# A two-helix minibinder on an AraC/XylS-type domain

The binder covers a largely helical face of an HTH AraC/XylS-type domain-containing protein from the FCB group of bacteria. Leucine and phenylalanine side chains lie exposed on this face, bordered by lysines, small polar residues and an acidic loop. All structures and outcomes here are computed predictions, with no experimental check.

Target: MTELNIKNMVCDRCIHVVKGELKKIGYETADVGLGYVKIDQNLNKESREKIGNLLSSFGFELLDSDKAKMIERIKNLVISRIHHTDELDLKVNWSTLLSTQLNHDYSFISSLFSSVEGITLEQYIIRQKIERVKELLFYDELSLKEIAYKLDYSSVQHLSTQFKKLQDKHLQILK

Starting binder: GRRRRRRRRRRRRIRRRYDRIRRELKEAFEGYAKEHNSAEAQEIEDGFMRFLDDVYEDLLARL

The two are predicted to dock like this:
């Protein structure tokens, strides 16, 4: 099993193009999604280069292992901060947190993320925050007051206001 | 069978949770509108209710 990470493959149309081209050169069963190709066999250097050259002719680029590791680190930092802490803190300075932890400026990080993942880093963070709130509301036994207290809100009304801001921000980004 | 029984249990749990959260939200905003801007308070409550309804429907659809 070989997983290839693909820069600029950020739309459903891209998936169809890549699937069609891989079929032509012998990879009919490849699993293609946004930003990735999974091939059910090991690729030697020549085959990897052939696929890379093919993708390049359509404006895509094989993402090297360092950039793929950075995407994984970005996701892990976001998930850890949102899902593995008892805080839902809208005041987290993500640009400072991520640039410091990854030793790259934020514009590089956010540009790389969107080119690979097909959504902006801000959209990804908001999706994770909404999923955390859904978890607390429906998969936990806590009361609404207990949820507010757990997330360091002074009241249910305070939680509801902040949650509405998060939900409104999420809808604006999707437009 | 077991699959159908598990789905019924999850549906009931999700409904109980929805009903509880909805009730708690109403109780939390009871009286709050009288002491604050009632239009803004109602908008905040309504916004959270819409979210609860959307999440509830989505969870039921996945059963």
């Amino acid at each position: 099993m070989t997983e290839l990470n693909i820069k600029n493959m950020v739309c459903d149309r891209c998936i169809h193009v890549v699937k069609g081209e891989l079929k032509k050169i012998g990879y009919e069963t490849a699993d293609v999604g946004l930003g990735y190709v999974k091939i059910d066999q090991n690729l030697n250097k020549e085959s990897r280069e052939k696929i890379g050259n093919l993708l390049s002719s359509f404006g895509f680029e094989l993402l090297d292992s360092d950039k793929a590791k950075m995407i994984e680190r970005i996701k892990n930092l976001v998930i850890s901060r949102i899902h593995h802490t008892d805080e839902l803190d809208l005041k987290v300075n993500w640009s400072t947190l991520l640039s410091t932890q990854l030793n790259h400026d934020y514009s590089f990080i956010s540009s790389l993320f969107s080119s690979v993942e097909g959504i902006t880093l801000e959209q990804y963070i908001i999706r994770q925050k909404i999923e955390r709130v859904k978890e607390l509301l429906f998969y936990d036994e806590l009361s609404l007051k207990e949820i507010a207290y757990k997330l360091d809100y002074s009241s249910v009304q305070h939680l509801s206001t902040q949650f509405k801001k998060l939900q409104d921000k999420h809808l604006q980004i999707l437009k | 069978g077991r699959r159908r029984r598990r789905r019924r249990r999850r549906r009931r749990r999700i409904r109980r949770r929805y009903d509880r959260i909805r009730r708690e939200l109403k109780e939390a905003f009871e009286g709050y509108a009288k002491e604050h801007n009632s239009a803004e308070a109602q908008e905040i409550e309504d916004g959270f209710m819409r979210f609860l309804d959307d999440v509830y429907e989505d969870l039921l659809a996945r059963l």

The binder has 63 residues, so every residue numbered above 100 belongs to the target. At the start, its first helix runs along the loop around E141 toward L144 and Q157, while the second rests on L137, F138 and F163. Each variant is built on the current lead, the best design so far, and compared with it.

## 1. A28E

A28E leaves the design a stronger predicted binder. In the first helix, the glutamate keeps the alanine's packing on V156 and its backbone hydrogen bond to Q157, so these contacts do not explain the gain. An acid may suit the vicinity of K145. Elsewhere, E24 gains a hydrogen bond to the K145 backbone and E43 a salt bridge with K164, while R20 loses its bond to the E141 backbone. The variant becomes the current lead.

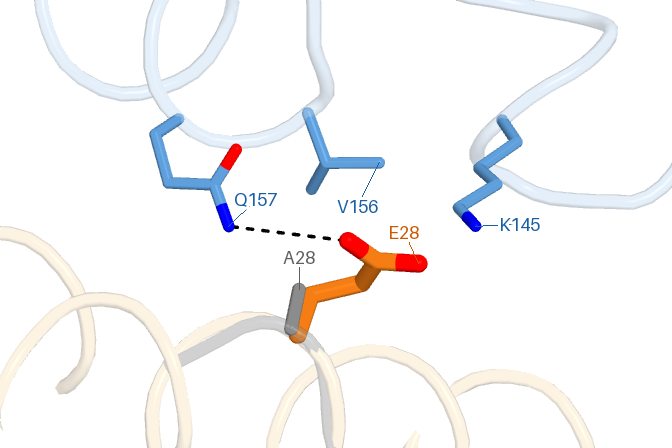
A28E beside K145, V156 and Q157, with the old side chain gray, the new one orange and target residues blue. Dashes in these pictures mark polar contacts in a single prediction; the text goes by what most predictions agree on, which may be fewer bonds.

## 2. R20H and I44W

Relative to the current lead, R20H with I44W seems to strongly disfavor complex formation in the model. R20 only grazes E141, and the histidine finds no lasting partner. In the second helix, tryptophan keeps the isoleucine's contact with S160 and reaches Q157, but F29 loses S160 and L52 loses L137. The bulky ring may disturb neighboring packing, although either replacement could be responsible. Neither is kept.

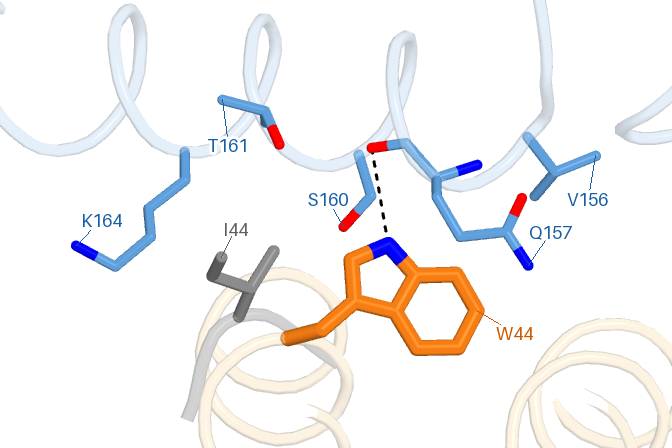
I44W with target residues Q157, S160 and K164.

## 3. R17L and F51M

The R17L/F51M variant's predicted binding parallels that of the current lead. Leucine gives up the arginine's hydrogen bonds to the backbone of L136, L137, D140 and L142, and touches only F138. Methionine, in the second helix, retains K134 and F163 but not I130 or V133. R13 now pairs with E141 and R20 bonds to the L142 backbone, so neighboring arginines may compensate. The lead is unchanged.

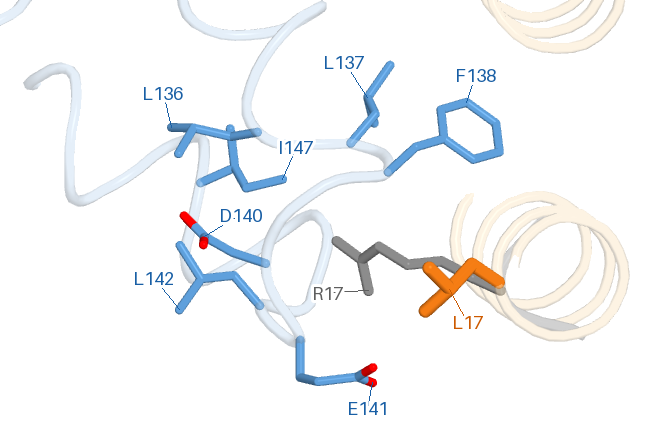
R17L near L137, F138, D140 and L142 of the target.

## 4. I21H and F51M

I21H and F51M together yield a stronger predicted binder. Histidine preserves the isoleucine's packing on L137 and L144, adds S143 and hydrogen-bonds to the L142 backbone. A ring that can both pack and bond plausibly suits this boundary between hydrophobic side chains and exposed loop. M51 again touches K134 and F163. Its presence in the neutral variant 3 points toward histidine as the source of the gain, but neither replacement is tested alone. Both are carried forward.

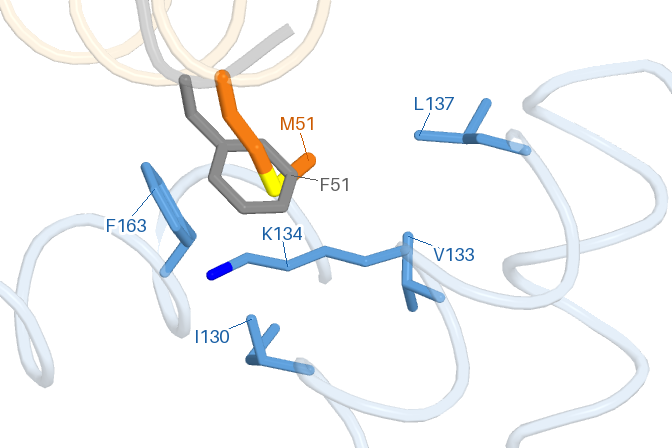
F51M among target residues I130, V133, K134 and F163.

## 5. G47D and Y56F

G47D with Y56F appears to leave modelled complex formation unaffected. G47, in the second helix, scarcely reaches F163 and Q167. Aspartate packs on F163 and forms a salt bridge with K164, but also approaches the like-charged D168, which may cancel the benefit. Either ring at position 56 merely brushes L137, and H21 loses its bond to L142. The current lead stands.

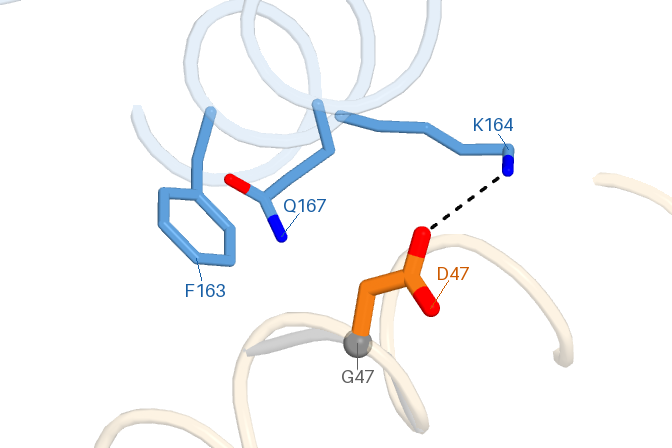
G47D facing F163, K164 and Q167 on the target.

## 6. H21S and G47F

The H21S/G47F variant falls far short of the current lead in predicted binding. The model cannot place it reliably on the target, so its contacts cannot be read. Serine is probably too short to reproduce the histidine's packing on L137, S143 and L144, while phenylalanine adds bulk near F163. Their effects cannot be separated, and both are discarded.

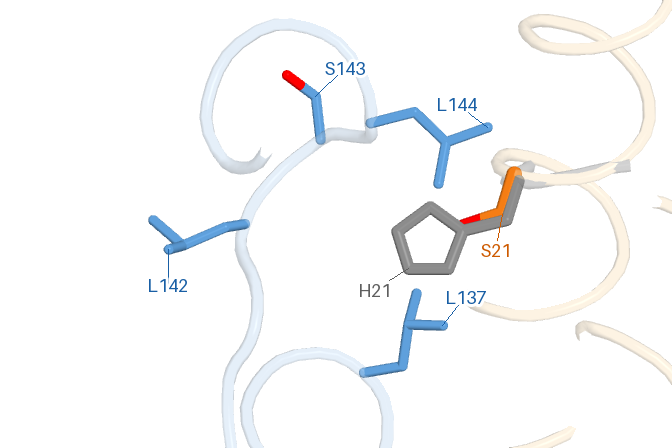
H21S, overlaid on the earlier design's pose, near L137, L142, S143 and L144.

## 7. F48L and L59E

F48L and L59E make the design a weaker predicted binder. F48, in the second helix, spans L144, L159, S160 and F163, whereas leucine reaches only S160 and F163. Farther along that helix, glutamate keeps L59's contact with F138 and adds packing and a hydrogen bond with Y139, although D58 and R62 lose F138. An underfilled hydrophobic patch at position 48 is a plausible cause, but it is not isolated. The lead is retained.

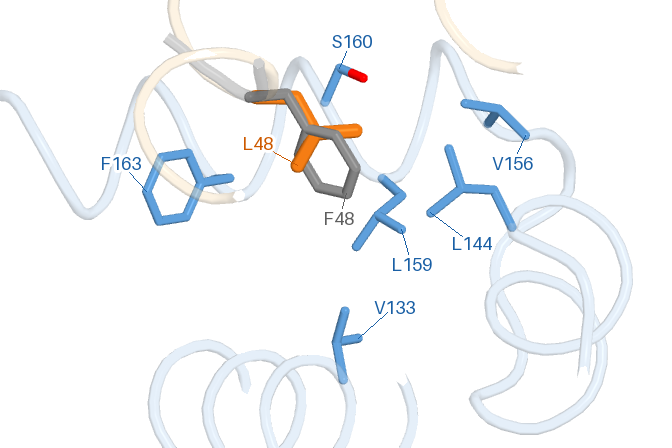
F48L against target residues L144, L159, S160 and F163.

## 8. R17V and G47Y

Compared with the current lead, R17V with G47Y is predicted to disfavor complex formation. Valine touches only D140, giving up the arginine's salt bridge with E141 and its bonds to the backbone of L137, F138 and D140. Tyrosine packs on F163, K164 and Q167, yet H21 loses its hold on L142, S143 and L144. New contacts at one site may therefore come at the expense of another. The pair is dropped.

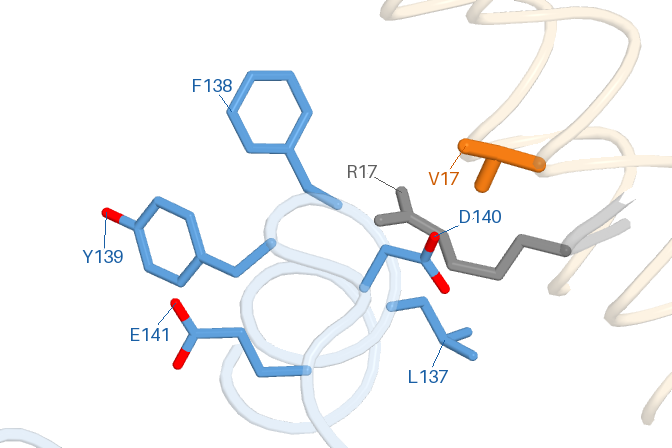
R17V beside the target's L137, F138, D140 and E141.

## 9. M51P

The M51P variant's predicted binding is far poorer than the current lead's. Methionine packs on K134 and F163, but with proline no dependable binding arrangement emerges. Proline lacks the backbone NH needed for helical hydrogen bonding and probably distorts the second helix in the middle of its binding face. Methionine stays.

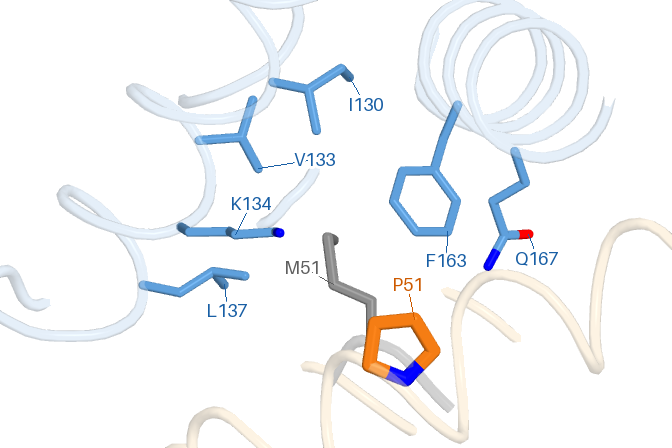
M51P, superimposed on the earlier design's pose, near K134, L137 and F163.

## 10. E43A

E43A leaves an equally good binder, as modelled. In the current lead, this second-helix glutamate makes only glancing contact with K164, as does the alanine. The salt bridge seen in variant 1 thus seems dispensable by this stage. The replacement is not adopted.

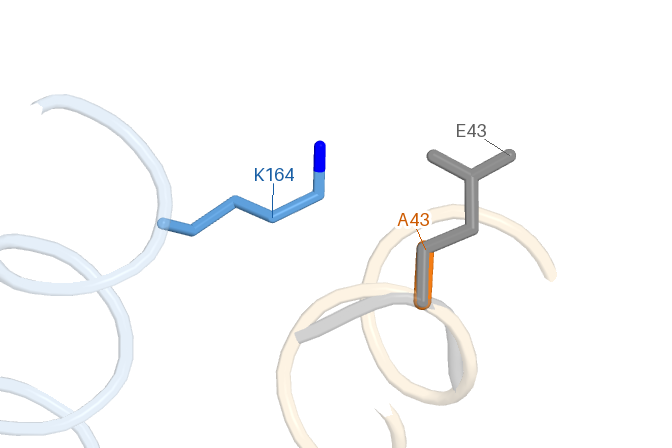
E43A next to the target's K164.

## 11. R17L and L59A

R17L with L59A is predicted to favor complex formation over the current lead. L17 exchanges the arginine's backbone bonds and E141 salt bridge for packing on F138, which A59 still touches despite its smaller size. R13 gains a bond to the F138 backbone and a salt bridge with D140, and R20 bonds to the D140 backbone. Hydrogen bonds from H21, E24 and E28 are lost.

Leucine may cover the exposed aromatic ring while the flanking arginines take over the loop. However, R17L brings no gain in variant 3 and L59A is never tested alone, so credit belongs to the pair. This variant becomes the current lead.

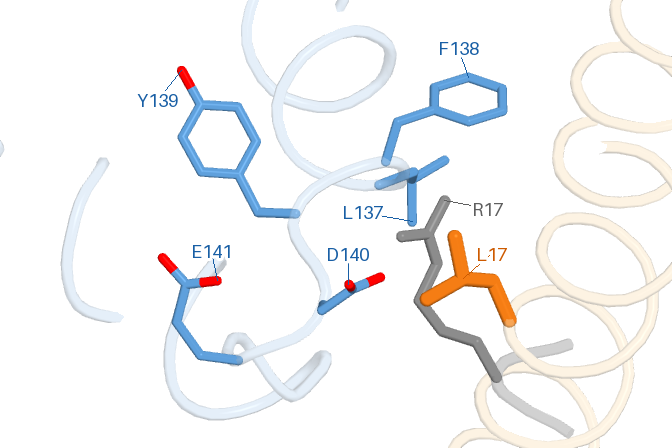
R17L with target residues L137, F138, D140 and E141.

## 12. E43A and Y56F

The E43A/Y56F variant matches the current lead in predicted binding. Position 43 remains marginal to K164. Y56 now packs on F138 and hydrogen-bonds to the L137 backbone; phenylalanine loses that bond but packs on both residues. H21 picks up a bond to the same backbone while releasing S143. Neither replacement is carried forward.

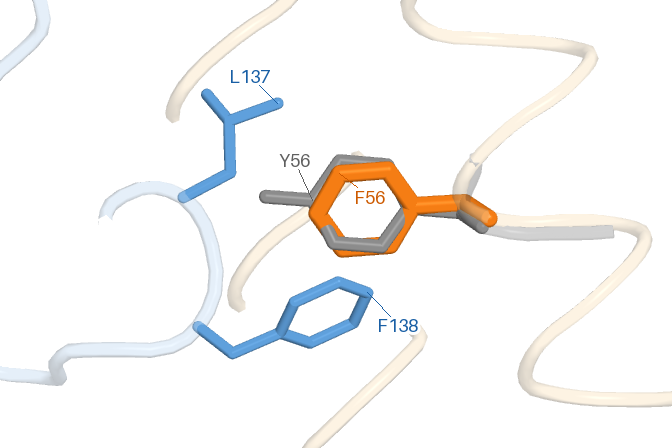
Y56F alongside the target's L137 and F138.

## 13. Y18A and G47D

Y18A and G47D give a binder predicted to be about as good as the current lead. Neither tyrosine nor alanine at position 18, in the first helix, keeps a stable target contact, which may explain why the ring is expendable. D47 again packs on F163 and pairs with K164, without net benefit. The lead stays.

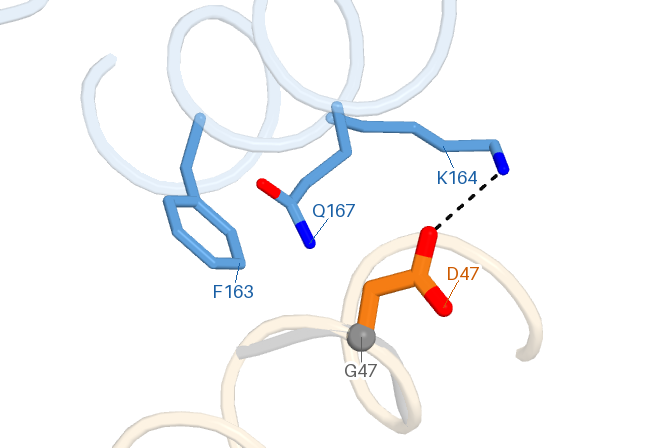
G47D near target residues F163, K164 and Q167.

## 14. Y56F

Y56F alone seems to leave predicted complex formation unchanged. As in variant 12, phenylalanine packs on L137 and F138, and H21 bonds to the L137 backbone. The tyrosine hydroxyl appears unnecessary, perhaps because these contacts make up for it. Tyrosine remains in the lead.

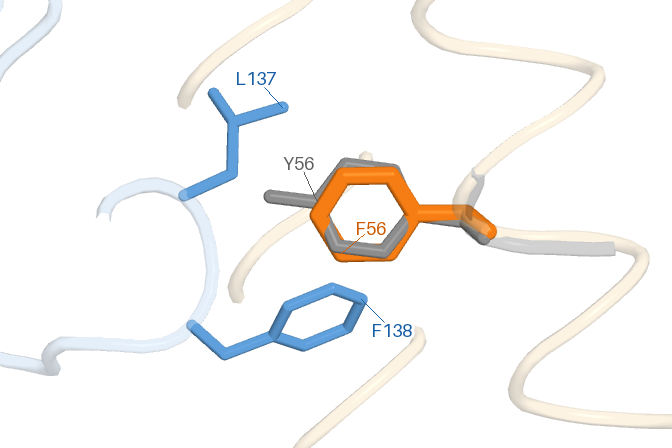
Y56F with L137 and F138 of the target.

## 15. L17W and I44V

The L17W/I44V variant underperforms the current lead by a wide margin in predicted binding. The model settles on no trustworthy placement. Tryptophan may be too bulky where leucine meets F138, and valine may shorten the isoleucine's reach toward S160 and K164, but neither idea can be checked against contacts. Both replacements are discarded.

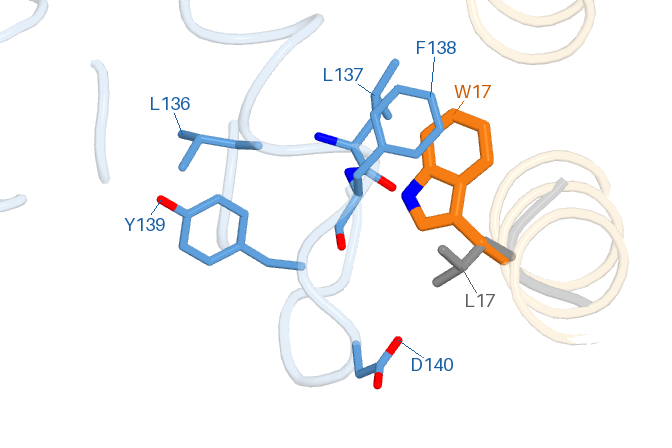
L17W, laid over the earlier design's pose, near L137, F138, Y139 and D140.

## 16. G47D and V55T

G47D with V55T leaves predicted binding strength about the same. Threonine, similar in shape to valine, preserves the second helix's packing on K134 and F138 and adds L137. D47 again lies between the attractive K164 and the repulsive D168. The current lead is kept.

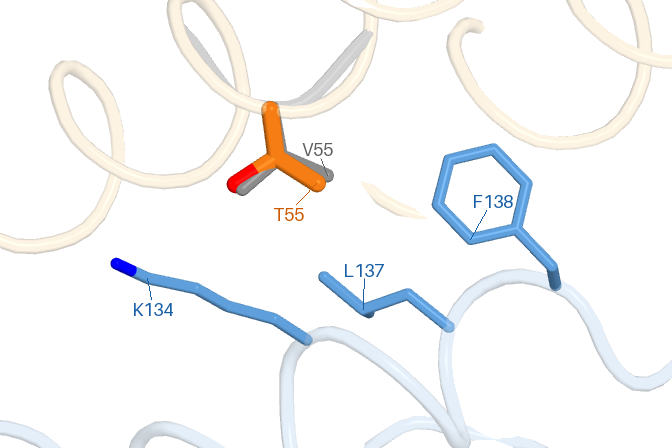
V55T against target residues K134, L137 and F138.

## 17. G47D

The G47D variant's computed binding is on a par with the current lead's. Aspartate packs on F163 and K164 and forms the salt bridge, with D168 close by. Tested alone, the new ion pair brings no advantage, possibly because repulsion and the cost of shedding water offset it. Glycine is retained.

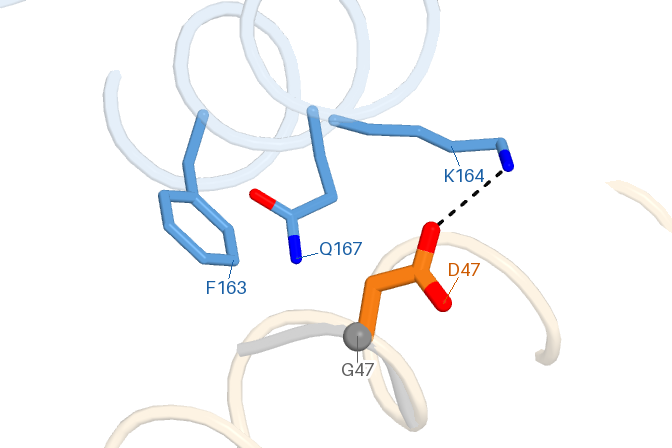
G47D beside the target's F163, K164 and Q167.

## What the target wants from a binder

The best design is variant 11, which carries R17L, I21H, A28E, F51M and L59A. It is predicted to bind far better than the starting design, with a confidently modelled interface.

Final binder: GRRRRRRRRRRRRIRRLYDRHRRELKEEFEGYAKEHNSAEAQEIEDGFMRMLDDVYEDALARL

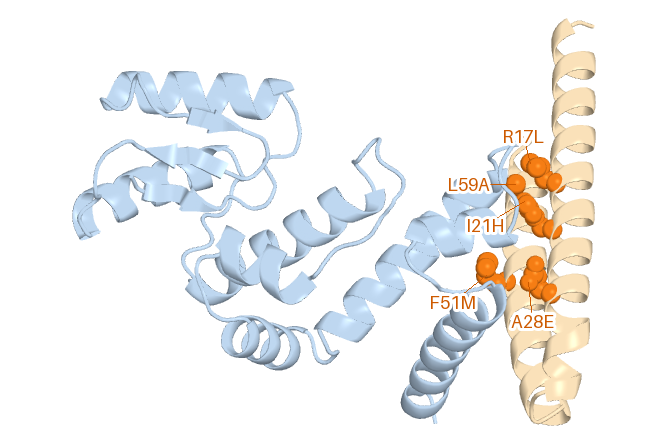
The whole final complex, with the target pale blue, the binder pale orange and side chains that differ from the start as orange spheres.

The predictions favor hydrophobic cover over the target's exposed nonpolar residues. Binder F48 lies on L159 and F163, M51 on K134 and F163, and L25 and L52 on L144 and L137. L17, V55, Y56 and A59 surround F138. Position 48 appears best left aromatic and position 44 as isoleucine, although both are varied only in pairs.

At the borders, the predictions favor side chains that combine packing with polar chemistry: histidine at 21 beside L137, S143 and L144, and glutamate at 28, which in the final model pairs with K145. R13 and R20 engage the loop around D140, and E24 bonds to the L144 backbone. Positions 18 and 43 tolerate alanine, 55 threonine and 56 phenylalanine, while a salt bridge from 47 adds no predicted benefit.

The clearest thing to avoid is proline at 51. Tryptophan at 17 or 44, valine at 17, serine at 21, leucine at 48 and aromatic rings at 47 also warrant caution, though each appears only alongside another replacement in a variant predicted to bind more weakly.